# Varying a minibinder against a Bacteroidota amino acid-binding ACT domain protein

The surface covered on this target, an amino acid-binding ACT domain protein from Bacteroidota, consisted mostly of β-strands and adjoining loops, with aromatic and aliphatic side chains lying among charged ones. The binder was an 80-residue miniprotein. All structures and binding effects described here were computed, and none has been checked by experiment.

Target sequence: MTIRQLSVFLENKTGHLNQILSVLAQNDINIIALTVADSSDYGILRAIVSDPEKALQALRAEQFTVRVHDIFSLEMDAAPGSMSKILDLFTAADICIEYVYAFSFGSKSILMVRTDKCDEAVKVIEQNKLKSISEADLK

Starting binder sequence: SNYGIIEEPMTKTDKIAKAEAKKAFKSFKKAVKGLNKKEIRKLGKKVKKELEKLKALVKQETAKEYIEFMIETVQKYIDQ

Initially, the binder's third helix lay against target F9, Y42, I44, T65 and R67, and its first helix met the target loops around E11 and S40. Near the N-terminus, binder I6 and E8 made backbone hydrogen bonds to target V100 and E98.

Each step modified the current lead, meaning the best design so far. Substitutions were carried forward only when predicted binding improved.

## Step 1: N2Y

N2Y left predicted binding about the same. In the binder's N-terminal loop, asparagine had hydrogen-bonded to the backbone of target L34, whereas tyrosine only grazed target L34, A102 and F103. That bond apparently mattered little.

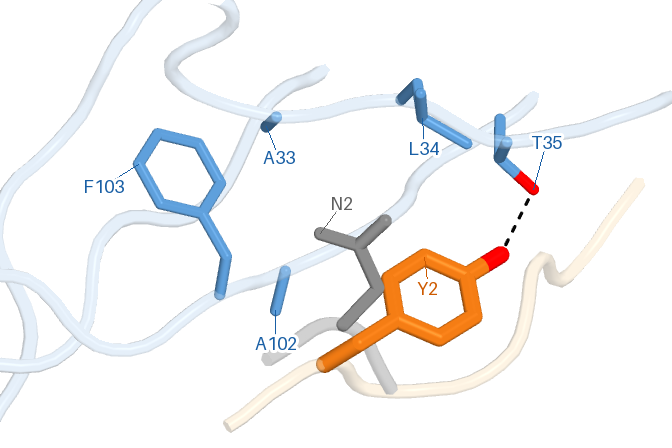
N2Y near target L34, A102 and F103, with the old side chain gray, the new one orange and target residues blue. Only one of the repeated predictions is pictured each time, with dashes for its possible hydrogen bonds; the text follows the consensus of the predictions, so the two can differ.

## Step 2: K29Y and M70Q

With K29Y and M70Q, the binder was predicted to bind more weakly. On the first helix, position 29 traded its salt bridge with target E11 for a hydrogen bond. On the third, methionine had rested against target F9 and Y42, but glutamine hardly reached F9. A polar amide may suit that aromatic patch poorly, although either substitution could have been responsible.

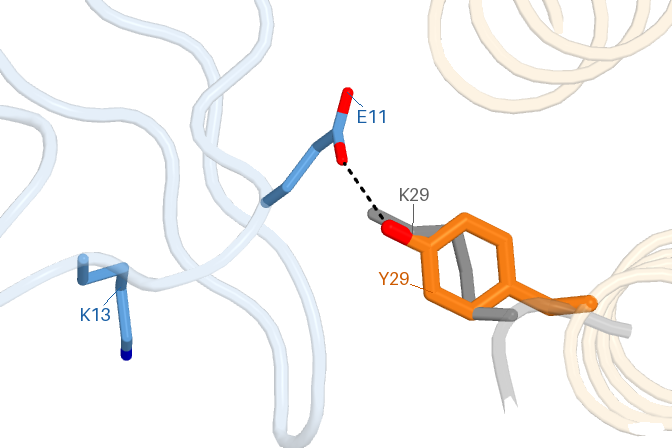
K29Y beside target E11 and K13.

## Step 3: K26M

K26M made no appreciable difference to predicted binding. The first-helix lysine had only brushed target D41 and Y42, while methionine settled against Y42. Elsewhere, binder E68 lost its packing against target R67, possibly offsetting any gain.

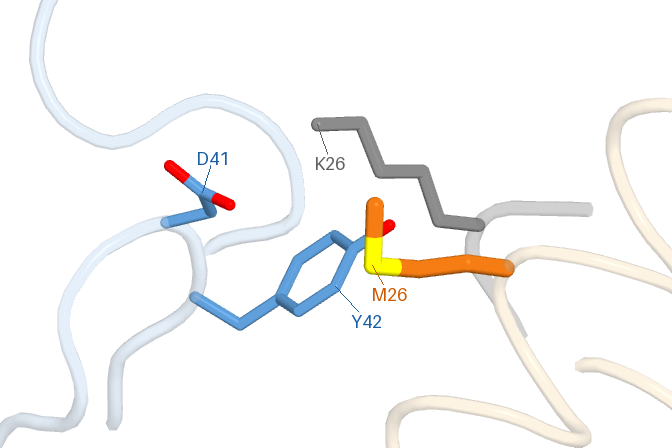
K26M beside target D41 and Y42.

## Step 4: Y3K and K29R

The Y3K and K29R variant was predicted to bind about as tightly as the current lead. Loop residue 3 stayed against target A102 and added a backbone hydrogen bond to it. Arginine at 29 lost the salt bridge to target E11, so conserving a charge did not conserve its contact.

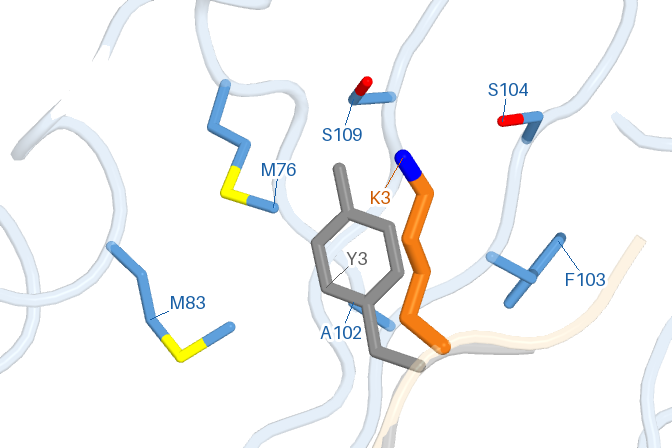
Y3K near target A102, F103 and S104.

## Step 5: I6D

Predicted binding held steady with I6D. This strand position lost its side-chain packing against target V100 but kept the backbone hydrogen bond, suggesting that main-chain pairing mattered more here than the side chain.

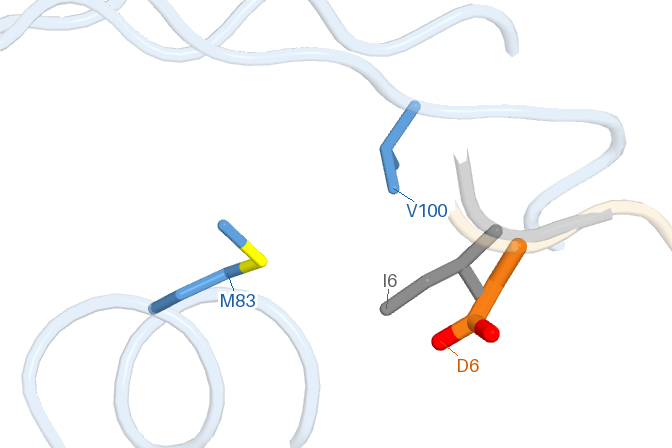
I6D with target M83 and V100.

## Step 6: F25W

F25W was neutral for predicted binding. The larger first-helix ring stayed on target F9 and exchanged target Y42 for E11. Binder T73 also swapped its hydrogen bond to target T65 for contact with F9, so the extra bulk seemed merely to rearrange the interface.

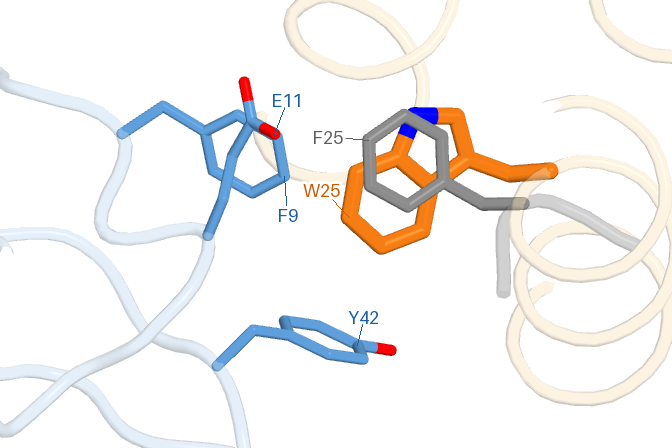
F25W among target F9, E11 and Y42.

## Step 7: K22Y and K76S

Together, K22Y and K76S left predicted affinity essentially unchanged. On the first helix, tyrosine kept contact with target Y42 but gave up lysine's polar bonds to target S40 and D41. On the third, the short serine lost the hydrogen bonds to target Q63, F64 and T65. Such bonds may be worth little where water competes for them.

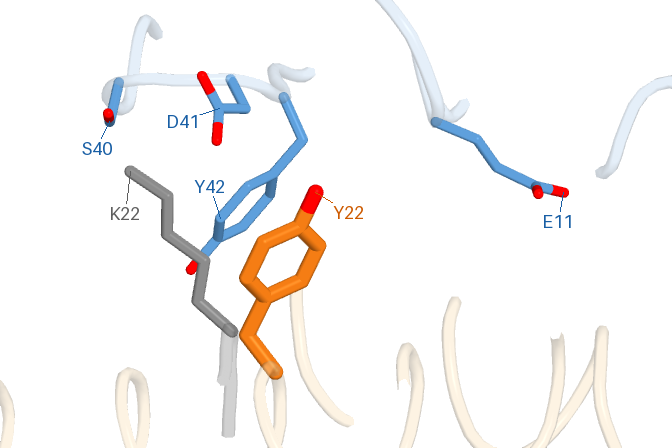
K22Y near target S40, D41 and Y42.

## Step 8: Y66L

The Y66L variant was predicted to bind more tightly and became the current lead. Tyrosine on the third helix had leaned on target Y42, whereas leucine nestled among target F9, Y42, G43 and I44. The smaller, branched side chain probably fitted this hydrophobic patch better. The gain came despite binder K22 losing its salt bridge to target D41.

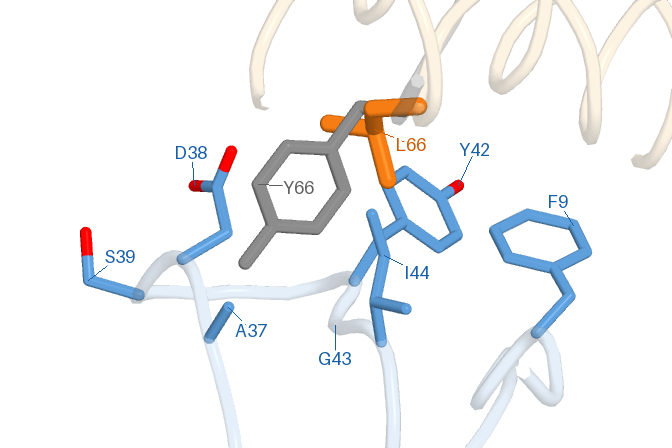
Y66L among target F9, Y42, G43 and I44.

## Step 9: K18Y and K22R

Adding K18Y and K22R produced no clear change in predicted binding. Both first-helix lysines had formed salt bridges with target D38. Tyrosine instead hydrogen-bonded to the backbone of target S39, and arginine paired with target D41. This target loop appeared to accept several polar arrangements.

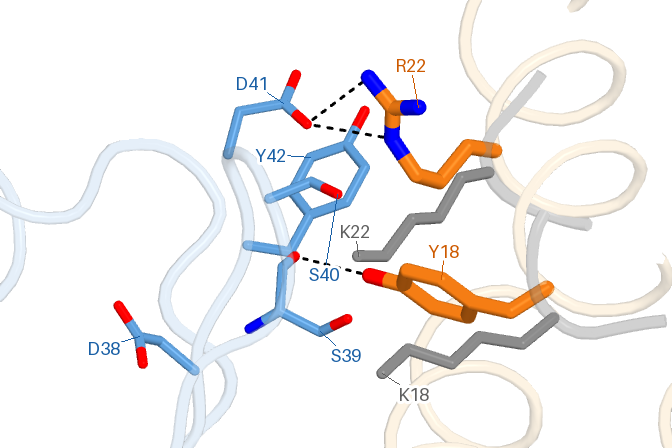
K18Y and K22R beside target D38, S39, S40, D41 and Y42.

## Step 10: I6M and T62E

The binder carrying I6M and T62E was predicted to bind far more weakly. Methionine preserved isoleucine's backbone bond and packing with target V100. On the third helix, threonine's hydrogen bond to target R46 disappeared, and glutamate lay against target A37. A carboxylate is costly to place against a nonpolar surface, making T62E the likelier cause, though this pair alone could not establish that.

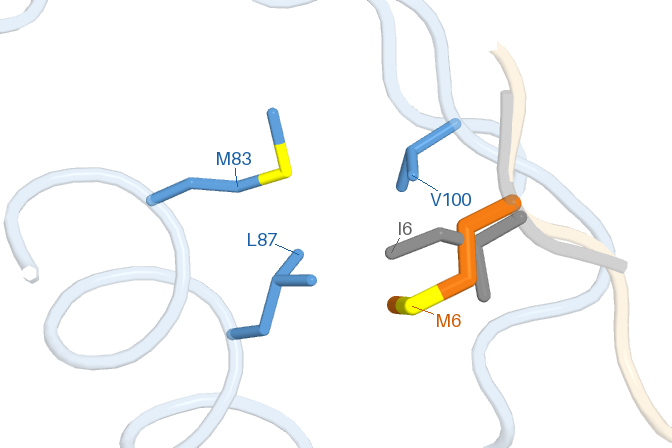
I6M with target M83, L87 and V100.

## Step 11: G4A and E8R

G4A and E8R gave a design predicted to bind more tightly, and both joined Y66L in the current lead. Strand residue 4, previously scarcely in contact, formed a backbone hydrogen bond with target A102. Loop residue 8 kept its contacts with target C96 and E98 and added a salt bridge to E98. Replacing a like charge with an opposite one plausibly helped, but neither substitution was tried alone.

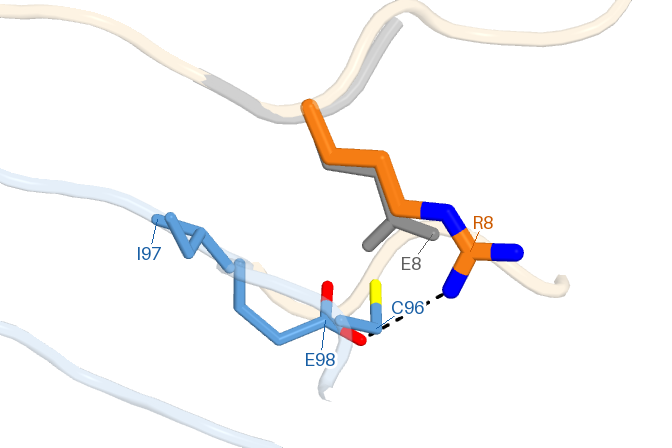
E8R beside target C96, I97 and E98.

## Step 12: F69L and T73I

Predicted binding stayed level with F69L and T73I, both on the third helix. Leucine retained contact with target F9, I44, T65 and R67 but no longer reached S7, V8 or V66. Isoleucine replaced threonine's hydrogen bond to target T65 with packing against F9 and T65. The two effects may have been small or may have cancelled.

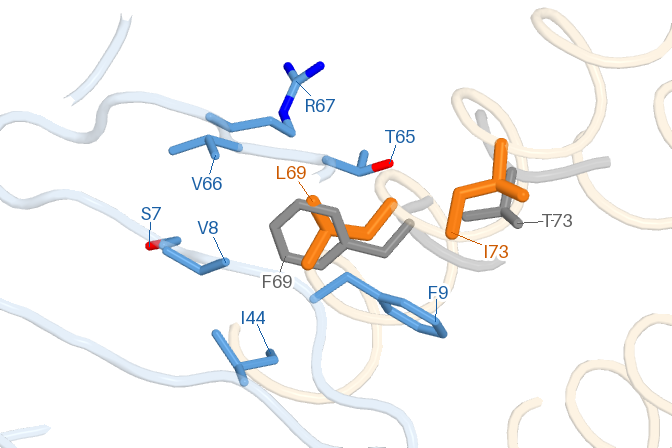
F69L and T73I against target F9, I44, T65 and R67.

## Step 13: E65Y and K76Y

With E65Y and K76Y, the binder was expected to bind much as before. On the third helix, position 65 gave up its salt bridge to target R46 and rested on target R67 and H69. Position 76 still hydrogen-bonded to target Q63 but let go of F64 and T65. Ring packing perhaps compensated for the lost polar bonds.

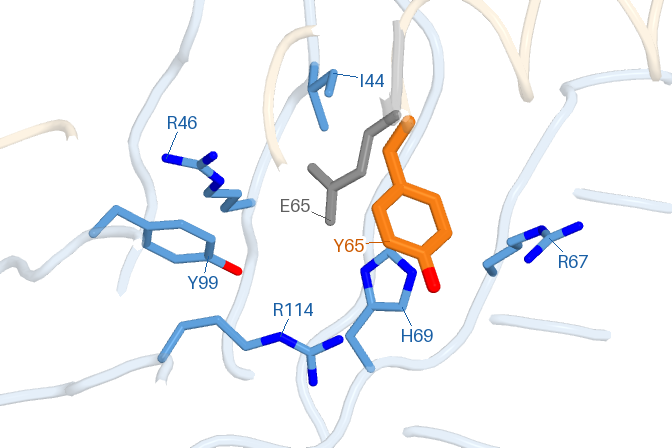
E65Y near target R46, R67 and H69.

## Step 14: L66M and F69W

L66M and F69W were predicted to make the design bind more weakly. Methionine kept most of leucine's contacts but lost target G43. Tryptophan left target S7, V8, I44, V66 and R67 for E11 and Y42, while binder F25 lost contact with target F9. The bulky indole may have crowded this patch, though its effect could not be separated from methionine's.

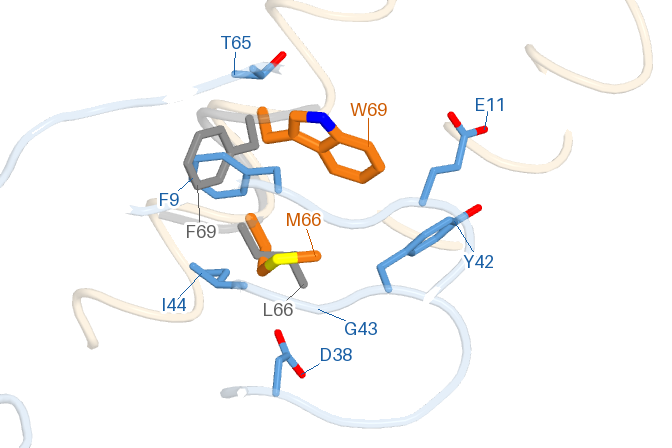
L66M and F69W among target F9, E11, Y42 and I44.

## Step 15: F69L and E72D

Combining F69L with E72D yielded a binder predicted to bind more tightly, and it became the current lead. Leucine again covered a smaller area than phenylalanine, touching target F9, I44, T65 and R67. A helical turn away, aspartate kept glutamate's packing with target T65 and salt bridge to R67. The contacts did not explain the gain. Since F69L with T73I had been neutral, the accompanying substitution evidently mattered.

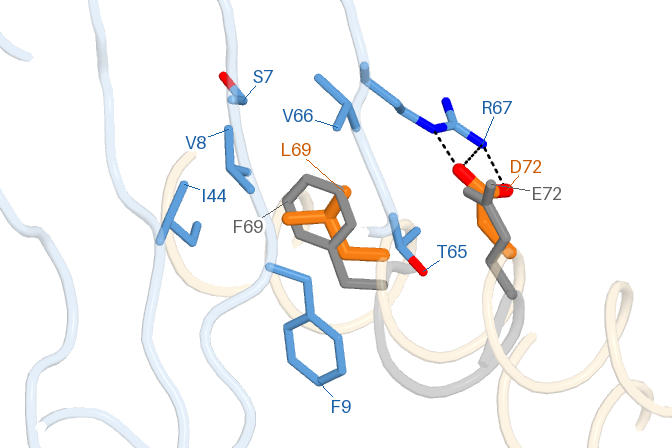
F69L and E72D against target F9, I44, T65 and R67.

## Step 16: K22L

K22L had little effect on predicted affinity. Leucine stayed against target Y42 but could not keep lysine's bonds to target D38 and S40. Binder K26 formed a salt bridge with target D41, which may have compensated.

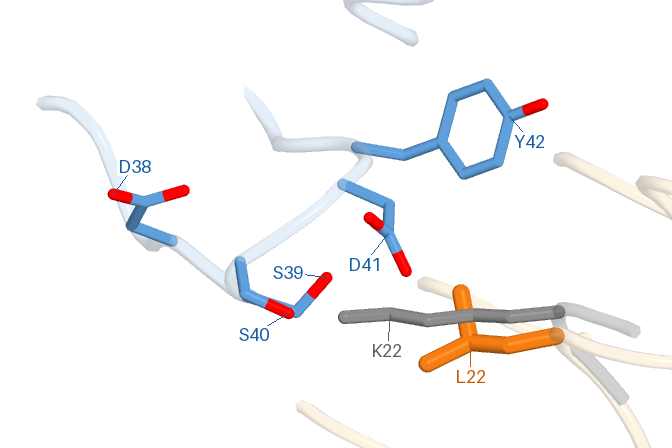
K22L near target D38, S40, D41 and Y42.

## Step 17: K22A and F25R

After K22A and F25R, the design was predicted to bind more weakly. Alanine kept only the contact with target Y42. Arginine remained on target F9 and formed a salt bridge with E11 but lost phenylalanine's contact with Y42. Because position 22 had already tolerated losing its polar bonds, the missing ring at 25 was the more plausible cause, though alanine's small size could also have contributed.

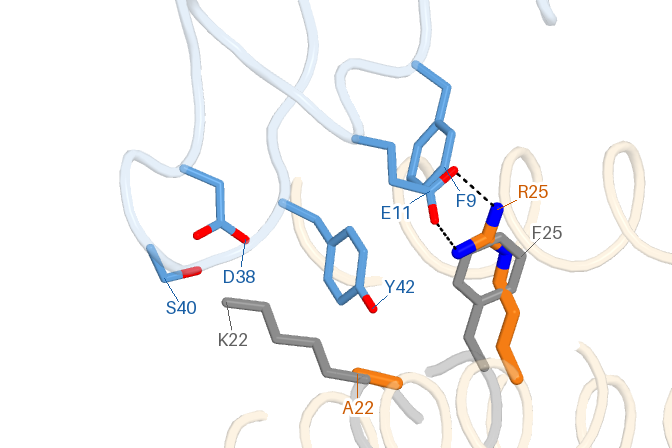
K22A and F25R near target F9, E11, D38 and Y42.

## Step 18: I6M

On its own, I6M left predicted binding about where it was. Methionine again matched isoleucine's backbone bond and packing with target V100. Although the current lead had changed since step 10, this pointed further toward T62E as the source of that large loss.

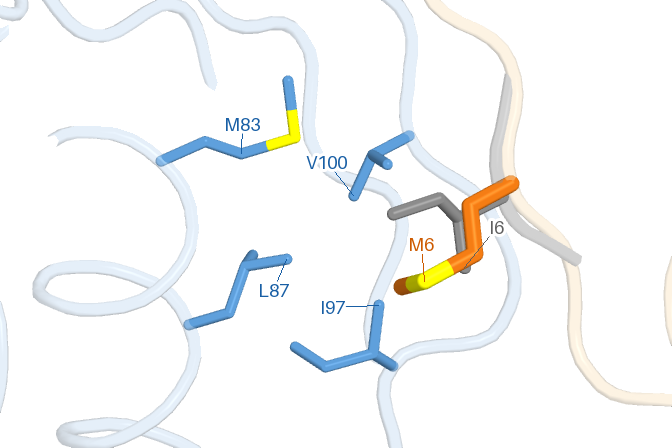
I6M with target M83, L87, I97 and V100.

## Step 19: I5V

The I5V variant was predicted to bind comparably to the current lead. Both side chains at this strand position only skimmed target T35, V100 and Y101, so there was probably little packing to lose.

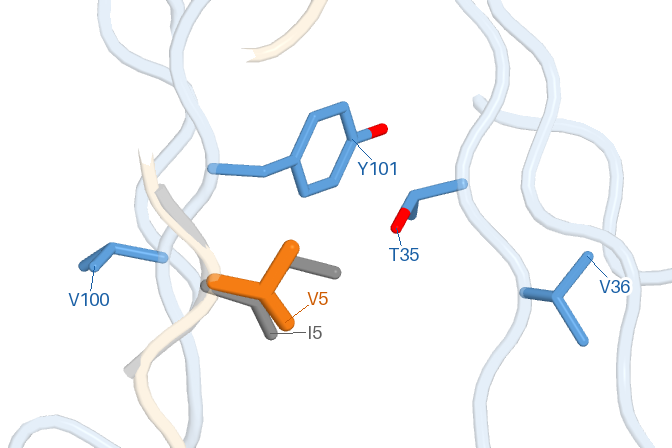
I5V near target T35, V100 and Y101.

## The overall best design

The best design came from step 15 and carried G4A, E8R, Y66L, F69L and E72D. It was predicted to bind far more tightly than the start, and its interface was modeled with confidence.

Final binder sequence: SNYAIIERPMTKTDKIAKAEAKKAFKSFKKAVKGLNKKEIRKLGKKVKKELEKLKALVKQETAKELIELMIDTVQKYIDQ

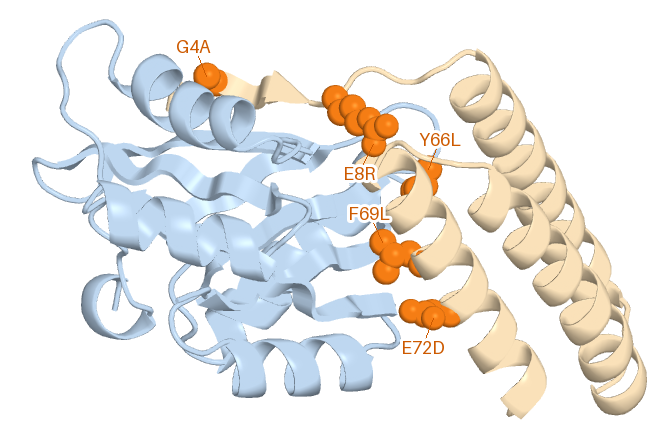
The final complex, with the target pale blue, the binder pale orange and side chains that differ from the start as orange spheres.

## What this target wants from a binder

The predictions favored compact hydrophobic packing over target F9, Y42 and I44. On the binder, that meant leucine at 66, leucine or phenylalanine at 69, methionine at 70 and an aromatic ring at 25. Only Y66L showed its benefit as a single substitution.

Around that patch, the favored design paired binder R8 with target E98, binder D72 with target R67, and binder T62 with target R46. Backbone pairing with target V100 persisted with every side chain tried at binder position 6, and binder positions 2, 5, 26 and 76 also tolerated change.

The predictions argued most strongly against glutamate at binder position 62. They also cautioned against tryptophan at 69, glutamine at 70 and arginine at 25, although each of these four was seen only alongside another substitution.